The target is an effector binding domain-containing protein from Wohlfahrtiimonas, possibly a single domain of a longer chain. Its binding site combines helices rich in aliphatic and aromatic side chains with neighbouring strands and loops.

Target sequence: MLQPILSLRTNNFSDPKIIKKVTDLWAKALKTLTDHHGSIYGVYHNYDSNYQGDYDLSISITTEQLQDNTITLGHNYREFPIALNQPSSIVEVWQNIWQMEKNGELDRQYDADYEEYRSDGKVSIFISLKS

The starting design is a 94-residue minibinder that meets this site with two helices.

Starting sequence: EEDDDDDDDDDEELEEEVDFKIRILTLSFYSVVHRPLAWMEEMIEEAEEDDDEDEEEKEKLKEKMKELKEEVEELKKEIREEIEEIIEIFREKR

Predicted complex (target, then binder):
């Protein structure tokens, strides 16, 4: 289960302030989490539709205690690892995910998807699938 | 007296934790910056393939792309300031 620390609502393509909003959210969350030593998550959820629609981004950590806003993950995820030595690879992985979806190669559930930033330096994108 | 060993270990763990947070901020910035840029590039590409398109509309799209790229450069300066704040928070925890 993932517990949101900070959240916002945006759109990849129609929100003119997305870059500043998302960057400020991450910066604030990371300053709040200076005592947290485990993985940190960027959770995309509450989608209006698909990746072209509005969604919530929630910076989150693991929890064992359910609260009203605790995010419960689905059961069928595909992991897309990020190459550790190239910051631009996270861009390429997201673009590939969107292209695979457009090509019918990825059947997304759109309940909750997440970026996992592990303290050992490994980064992955996890995409929820219908099947 | 030999008390300097503890300082080296604490500094190394602090540097790793700072590097982890900075890495996250850097990656998230790269991730979000390219969403509107990729969309704008696709729109410009489609407009250039359309024979019926208005040349004024093509130029407006290219100007918006230039403005977005300039905004990204300004935001890079802001990210550096956020990085310095994170570093300072960790220093205050010593």
């Amino acid at each position: 289960m993932l517990q949101p620390i900070l959240s916002l609502r945006t759109n990849n393509f129609s929100d003119p302030k997305i870059i500043k909003k998302v960057t400020d959210l991450w910066a604030k969350a990371l300053k709040t989490l200076t005592d947290h030593h485990g993985s940190i998550y960027g959770v995309y959820h509450n989608y209006d539709s698909n990746y072209q629609g509005d969604y919530d981004l929630s910076i989150s950590i693991t929890t064992e205690q359910l609260q009203d806003n605790t995010i419960t993950l689905g059961h069928n995820y595909r992991e897309f690892p990020i190459a550790l030595n190239q910051p631009s690879s996270i861009v390429e992985v997201w673009q590939n995910i969107w292209q695979m979806e457009k090509n019918g190669e990825l059947d997304r559930q759109y309940d909750a998807d997440y970026e996992e930033y592990r303290s050992d330096g490994k980064v992955s994108i996890f995409i929820s699938l219908k099947s | 007296e030999e008390d300097d060993d503890d300082d080296d270990d604490d500094d190394e763990e602090l540097e790793e934790e700072v590097d982890f947070k900075i890495r996250i901020l850097t990656l998230s910035f790269y991730s979000v910056v390219h969403r509107p840029l990729a969309w704008m590039e696709e729109m410009i590409e489609e407009a250039e393939e359309d024979d019926d398109e208005d040349e004024e509309e093509k130029e407006k799209l290219k100007e918006k792309m230039k403005e977005l790229k300039e905004e990204v450069e300004e935001l890079k300066k802001e990210i550096r300031e956020e990085i310095e704040e994170i570093i300072e928070i960790f220093r205050e925890k010593r």

Every structure and binding outcome here comes from computation, and none from measurement. Each step makes substitutions in the best binder so far, called the working design. Residues belong to the binder unless assigned to the target.

## Step 1: R23Y + F90W

Arg23 hydrogen-bonds to the backbone of target Leu84, and Phe90 rests on target Thr34. For this variant, the interface is predicted to bind worse. Trp90 keeps its contact, but Tyr23 only grazes target Gly121 and Val123. Lys21 also loses its backbone hydrogen bond to target His36, so weaker polar anchoring may be responsible.

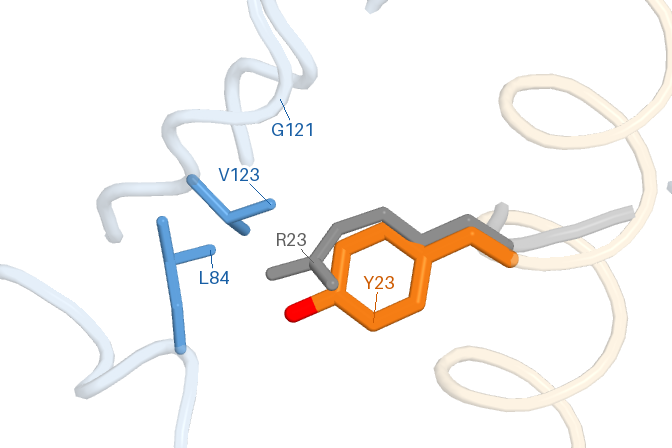
R23Y near target Leu84, Gly121 and Val123, with the old side chain gray, the new one orange and target residues blue. Only one of the repeated predictions is pictured each time, with dashes for its possible hydrogen bonds; a bond that most other predictions lack is treated as absent in the text.

## Step 2: E17K + F29Y + I89K

Glu17 brushes the target's loop around His37, Phe29 packs against target Ile19, and Ile89 against target Lys31 and Thr34. Predicted binding falls sharply. None of the new residues holds a steady contact. Lost nonpolar packing is a plausible cause, as is placing Lys89 near the like-charged target Lys31.

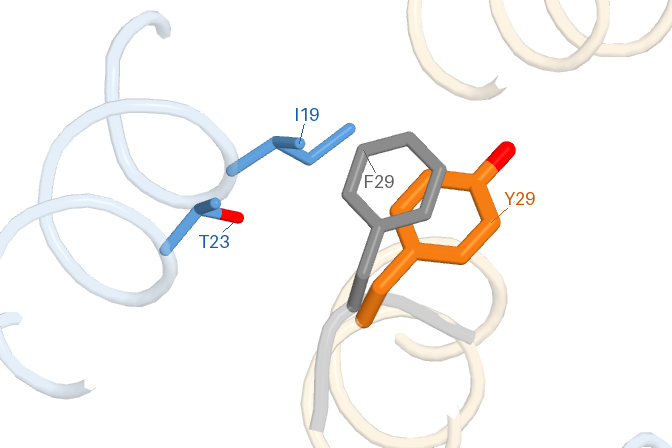
F29Y beside target Ile19 and Thr23.

## Step 3: Y30L + P36Q

Tyr30 lies on target Pro87, and Pro36 on target Ile18 and Ile19. Predicted affinity improves, and this becomes the working design. Both contacts survive, while Gln36 adds a hydrogen bond to the backbone of target Asn12, and Arg23 now bonds to that of target Gly121. The added bonding may help, as may relieving the helix of a proline.

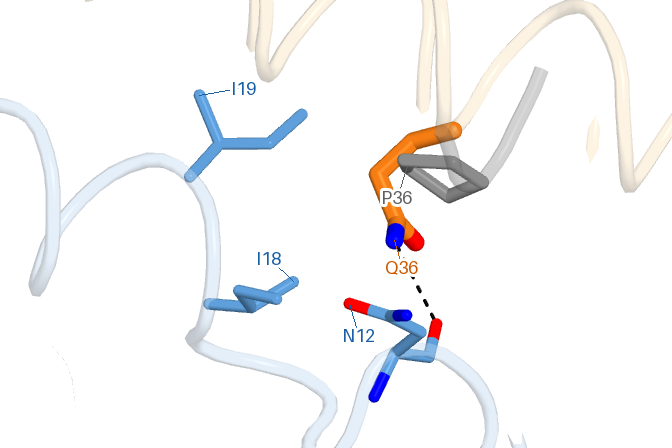
P36Q with target Asn12, Ile18 and Ile19.

## Step 4: K21L + E85H

Lys21 packs on target Leu30 and Ile40 and bonds to the target's His36 backbone; Glu85 forms a salt bridge with target Lys31. The binder is predicted to perform like the working design, which is retained. Leu21 shifts to target Thr34, and His85 still touches target Lys31. Neither polar interaction appears indispensable, perhaps because packing compensates.

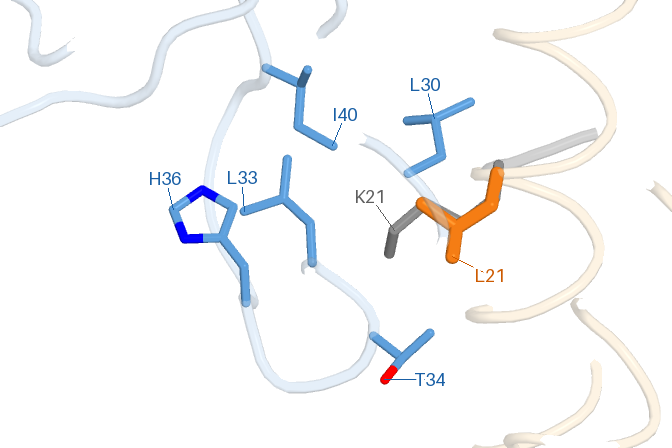
K21L among target Leu30, Thr34, His36 and Ile40.

## Step 5: L30M + L75E

Leu30 contacts target Pro87, and Leu75 contacts target Ile19 and Lys20. The computed verdict is neutral for binding, and the pair is set aside. Met30 and Glu75 keep the same partners, suggesting that both positions accept other flexible side chains.

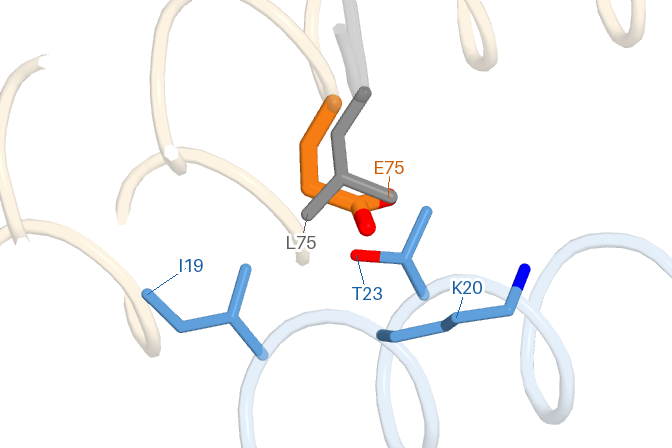
L75E next to target Ile19, Lys20 and Thr23.

## Step 6: F29T + S31Y

Phe29 now sits against target Thr23, and Ser31 against target Ile90. The modelled interface binds far worse, and no reliable pose emerges. Threonine may leave a gap, or tyrosine may overfill space suited to a small residue.

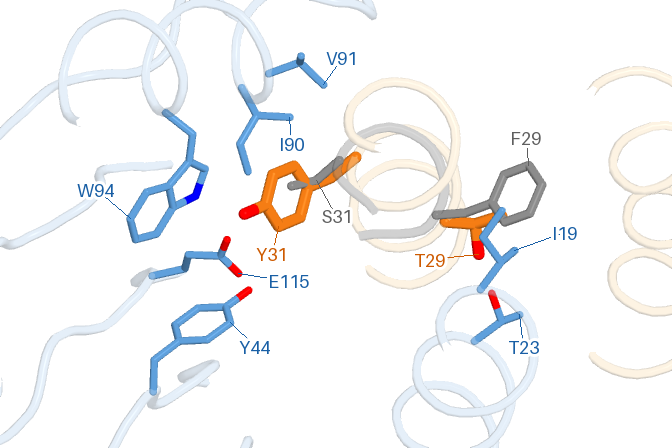
F29T + S31Y with target Ile19, Thr23, Ile90, Val91 and Trp94.

## Step 7: E17R + I79M + E85P

Glu17 hydrogen-bonds to target His37, Ile79 packs on target Thr23, and Glu85 pairs with target Lys31. Expected binding drops steeply. Arg17 and Pro85 hardly reach the target, and Met79 has no stable partner. Since the salt bridge was expendable in step 4, proline's disruption of the second helix is a likelier contributor than the lost charge.

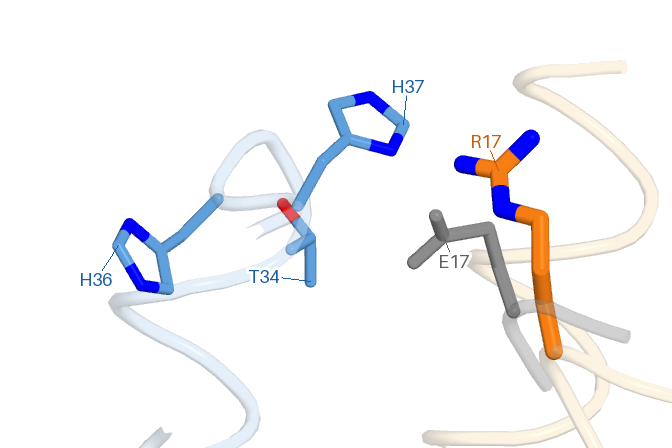
E17R by target Thr34, His36 and His37.

## Step 8: F29L + E78Q

Phe29 touches target Thr23, while Glu78 bridges to target Lys20 and lies near the like-charged target Asp24. Predicted affinity is severely compromised, and the binder cannot be placed with confidence. Losing the aromatic ring, the salt bridge or both may outweigh any relief of repulsion.

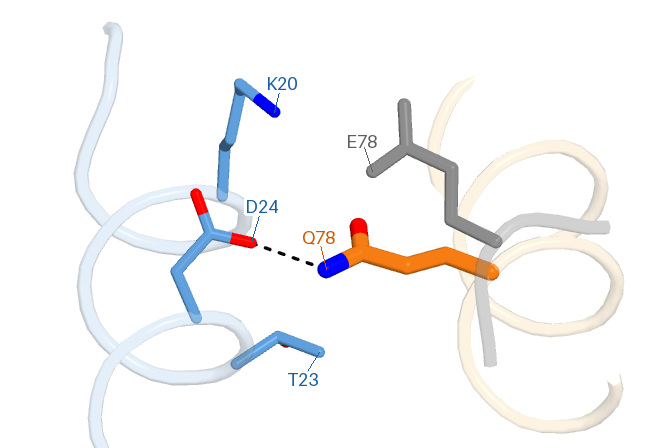
E78Q near target Lys20, Thr23 and Asp24.

## Step 9: V32P + L75K

Val32 packs on target Ile19 and Val22, and Leu75 on target Ile19 and Lys20. The variant is predicted to underperform the working design by a wide margin, with no dependable pose. Proline probably distorts the main binding helix, and Lys75 may repel target Lys20.

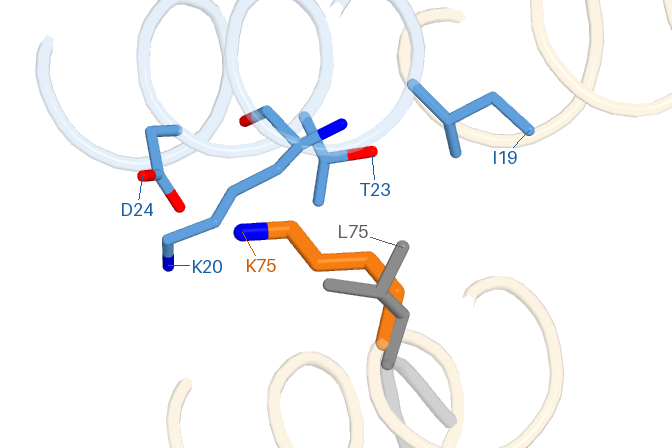
L75K laid onto the earlier design's pose, near target Ile19, Lys20 and Asp24.

## Step 10: R35Y + L75Y

Arg35 lies against target Trp94 and Trp98, and Leu75 against target Ile19 and Lys20. The pair is computed to destabilize binding. Tyr35 reaches target Asn12, Phe13 and Trp98, and Tyr75 keeps leucine's partners. However, Leu25 loses target Leu30 and Ser31 loses target Ile90, hinting that the rigid rings unseat the helix.

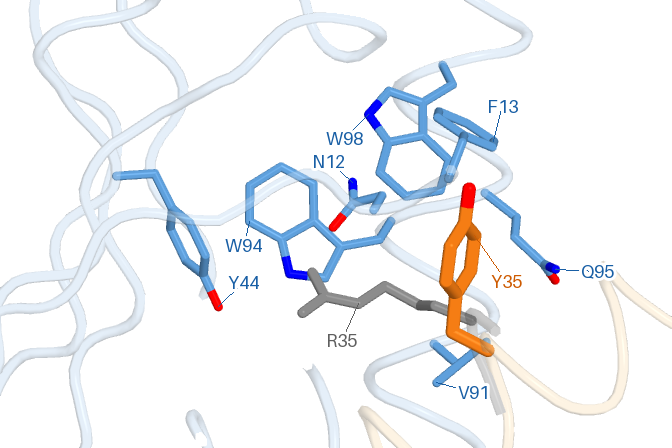
R35Y among target Asn12, Phe13, Trp94 and Trp98.

## Step 11: F20Y + R23K + E78L

Phe20 covers target Tyr117, Arg118 and Ser119, Arg23 packs on and bonds to target Gly121, and Glu78 pairs with target Lys20. The resulting interface is predicted to bind worse. Tyr20 adds backbone hydrogen bonds to target Gly38 and Tyr117, Lys23 keeps its bond without the packing, and Leu78 forfeits the salt bridge. These losses apparently outweigh the new bonds.

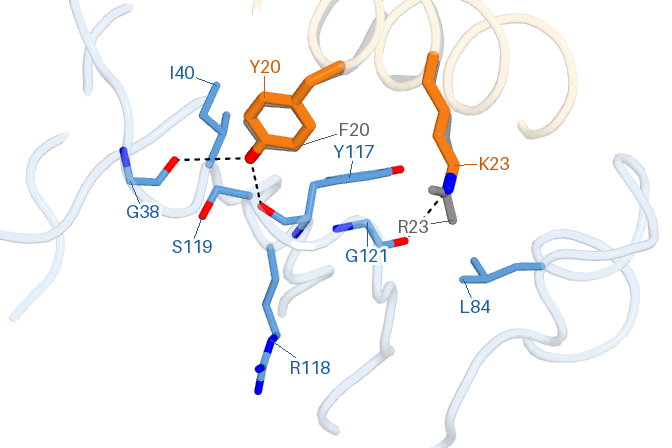
F20Y + R23K with target Gly38, Tyr117, Arg118, Ser119 and Gly121.

## Step 12: S31T + H34R

Ser31 touches target Ile90, and His34 touches target Val91. Modelled binding goes up, and both substitutions enter the working design. Thr31 spans target Ile90 and Val91, Arg34 reaches target Ser88, and Phe29 regains target Ile19. Threonine's methyl group may suit this nonpolar patch, although the gain could equally come from arginine.

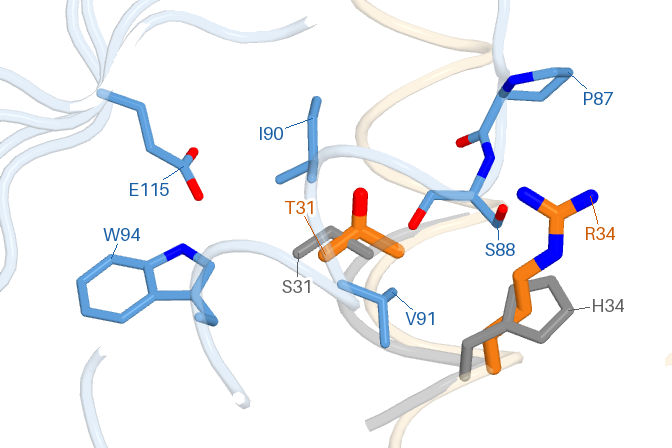
S31T + H34R beside target Ser88, Ile90 and Val91.

## Step 13: L30P + K93R

Leu30 only skims target Pro87; Lys93 packs on and bonds to target Thr34 and forms a salt bridge with target Asp35. Expected affinity is heavily compromised. Arg93 keeps only the salt bridge, Pro30 has no steady contact, and Phe29 leaves target Ile19. A proline within the helix probably disturbs its neighbours, however little that position itself touches.

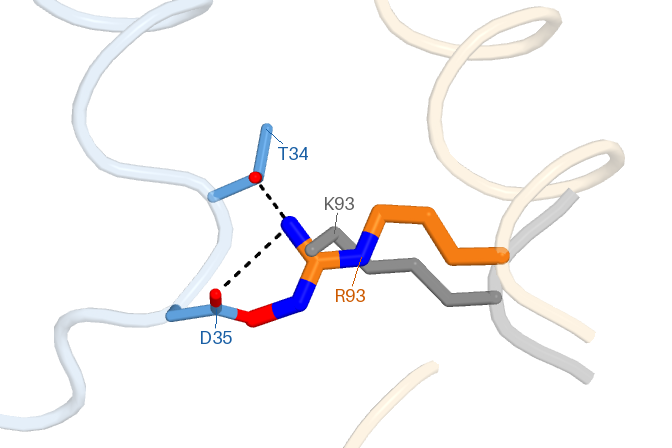
K93R with target Thr34 and Asp35.

## Step 14: R34S + K93Y

Arg34 rests on target Ser88, and Lys93 engages target Thr34 and Asp35. The binder is predicted to underperform the working design. Ser34 contacts target Val91, while Tyr93 holds target Thr34 but cannot form the salt bridge. That loss may matter, as may Thr31 lifting away from target Ile90 and Val91.

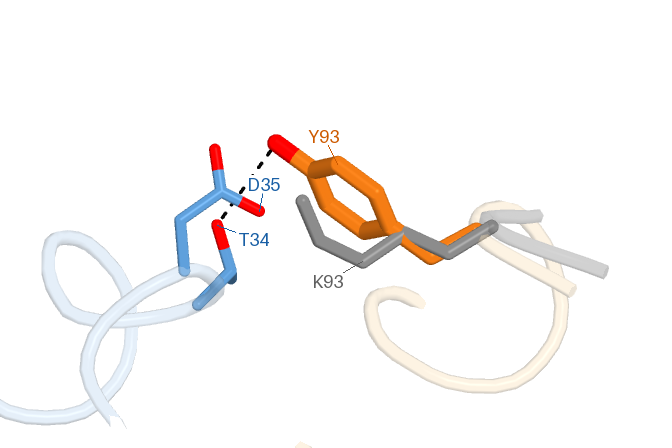
K93Y beside target Thr34 and Asp35.

## Step 15: T31A + V33A

Thr31 packs on target Ile90 and Val91, and Val33 on target Ile19. The prediction is neutral for binding, so the working design stands. Ala31 still meets target Ile90, and Ala33 target Ile19. A methyl group seems sufficient at each, which weakens the case for threonine as the source of the gain in step 12.

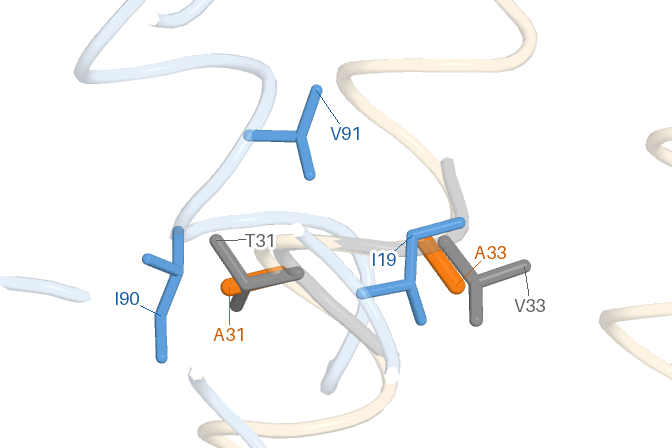
T31A + V33A against target Ile19, Ile90 and Val91.

## Step 16: E17D + I24W + V32L

Glu17 bonds to target His37, Ile24 nestles among target Trp26, Leu30, Ile40 and Tyr117, and Val32 meets target Ile18, Ile19 and Val22. The interface is predicted to bind far worse, and no trustworthy pose is found. Enlarging two closely packed residues plausibly causes crowding, though the shorter Asp17 may contribute.

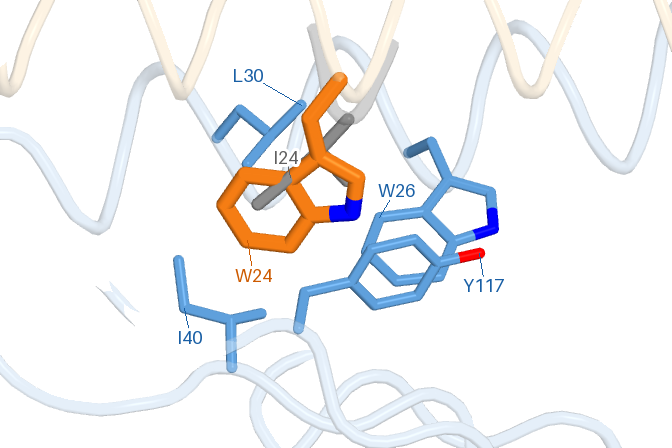
I24W laid onto the earlier design's pose, among target Trp26, Leu30, Ile40 and Tyr117.

## Step 17: L75Y + E78N

Leu75 contacts target Ile19 and Lys20, and Glu78 bridges to that same lysine. Computed binding goes down. Tyr75 preserves the packing, but Asn78 finds no lasting partner. The missing salt bridge fits steps 8 and 11, although Tyr75 also appeared in the setback of step 10.

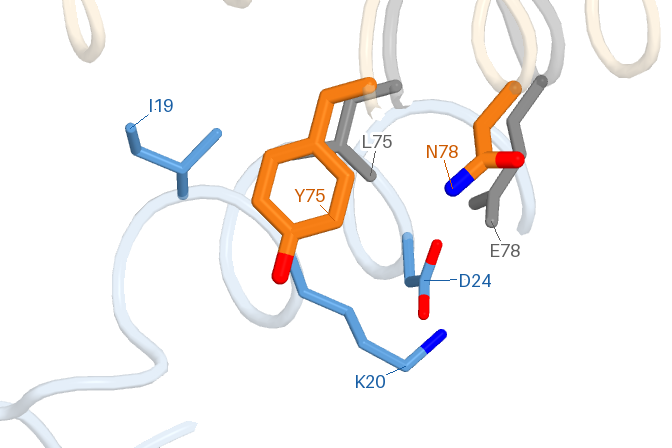
L75Y + E78N near target Ile19, Lys20 and Asp24.

## Step 18: E17Q + R35M + W39L

Glu17 bonds to target His37, Arg35 bonds to target Asn12 and packs on target Trp98, and Trp39 lies on target Phe13. Predicted affinity improves, and all three are carried forward. Gln17 packs on target His37, Met35 on target Val91 and Trp98, and Leu39 on target Asn12 and Phe13. Flexible, uncharged methionine may fit this hydrophobic surface better than arginine or tyrosine, but its effect is not isolated.

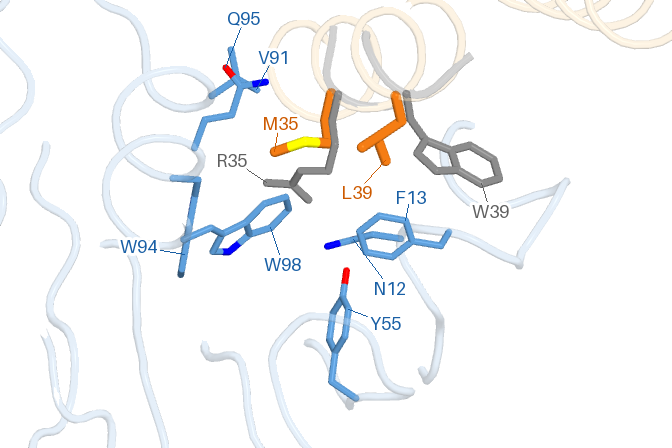
R35M + W39L with target Asn12, Phe13, Val91 and Trp98.

## Step 19: K21A + R34N + Q36A

Lys21 packs on target Leu30, Leu33 and Ile40, and Arg34 on target Val91; Gln36 touches target Ile18 and Ile19. Lys21 and Gln36 also bond to the target backbone. The variant is expected to underperform the working design. Asn34 keeps its partner, but Ala21 retains only target Leu30 and Ala36 only target Ile19. Shortening probably sacrifices both packing and hydrogen bonds.

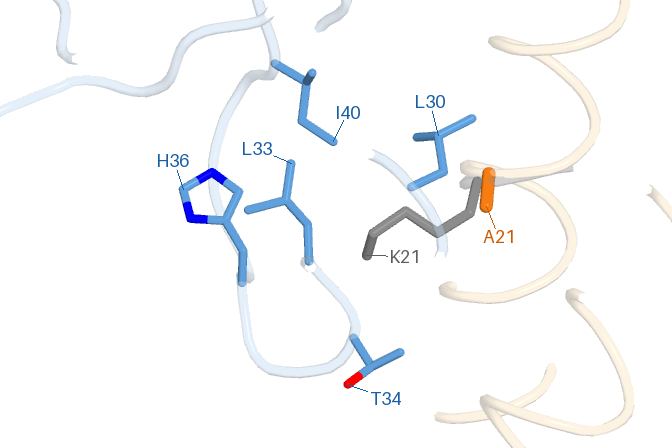
K21A among target Leu30, Leu33, His36 and Ile40.

## What the target asks of a binder

The best design is that of step 18, carrying E17Q + Y30L + S31T + H34R + R35M + P36Q + W39L. Its modelled interface is confident, and it is predicted to bind far better than the starting design.

Final sequence: EEDDDDDDDDDEELEEQVDFKIRILTLSFLTVVRMQLALMEEMIEEAEEDDDEDEEEKEKLKEKMKELKEEVEELKKEIREEIEEIIEIFREKR

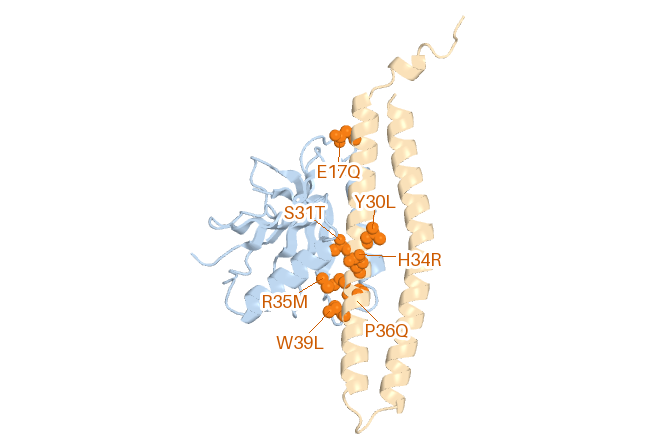
The final complex, with the target pale blue, the binder pale orange and side chains that differ from the start as orange spheres.

Because substitutions always came in groups, preferences at single positions remain inferences. The predictions favor a hydrophobic face on the first helix: Phe20, Ile24, Leu25 and Leu27 around target Trp26, Leu30, Ile40 and Tyr117, then Phe29 and Val32 around target Ile19. They favor a small residue at 31, and flexible nonpolar ones at 35 and 39 facing target Trp98 and Phe13.

Around this core, the predictions favor long side chains: Gln17, Lys21 and Arg34, with Arg23 and Gln36 bonding to the target backbone. On the second helix, they favor Glu78 opposite target Lys20, Lys93 opposite target Asp35, and nonpolar packing from Ile79 and Ile89. Positions 30, 33 and 85 allow some variation.

The predictions weigh against proline within either helix, added bulk at 24, 31 or 32, replacement of Phe29 or Glu78, and positive charge at 17 or facing the target's lysines.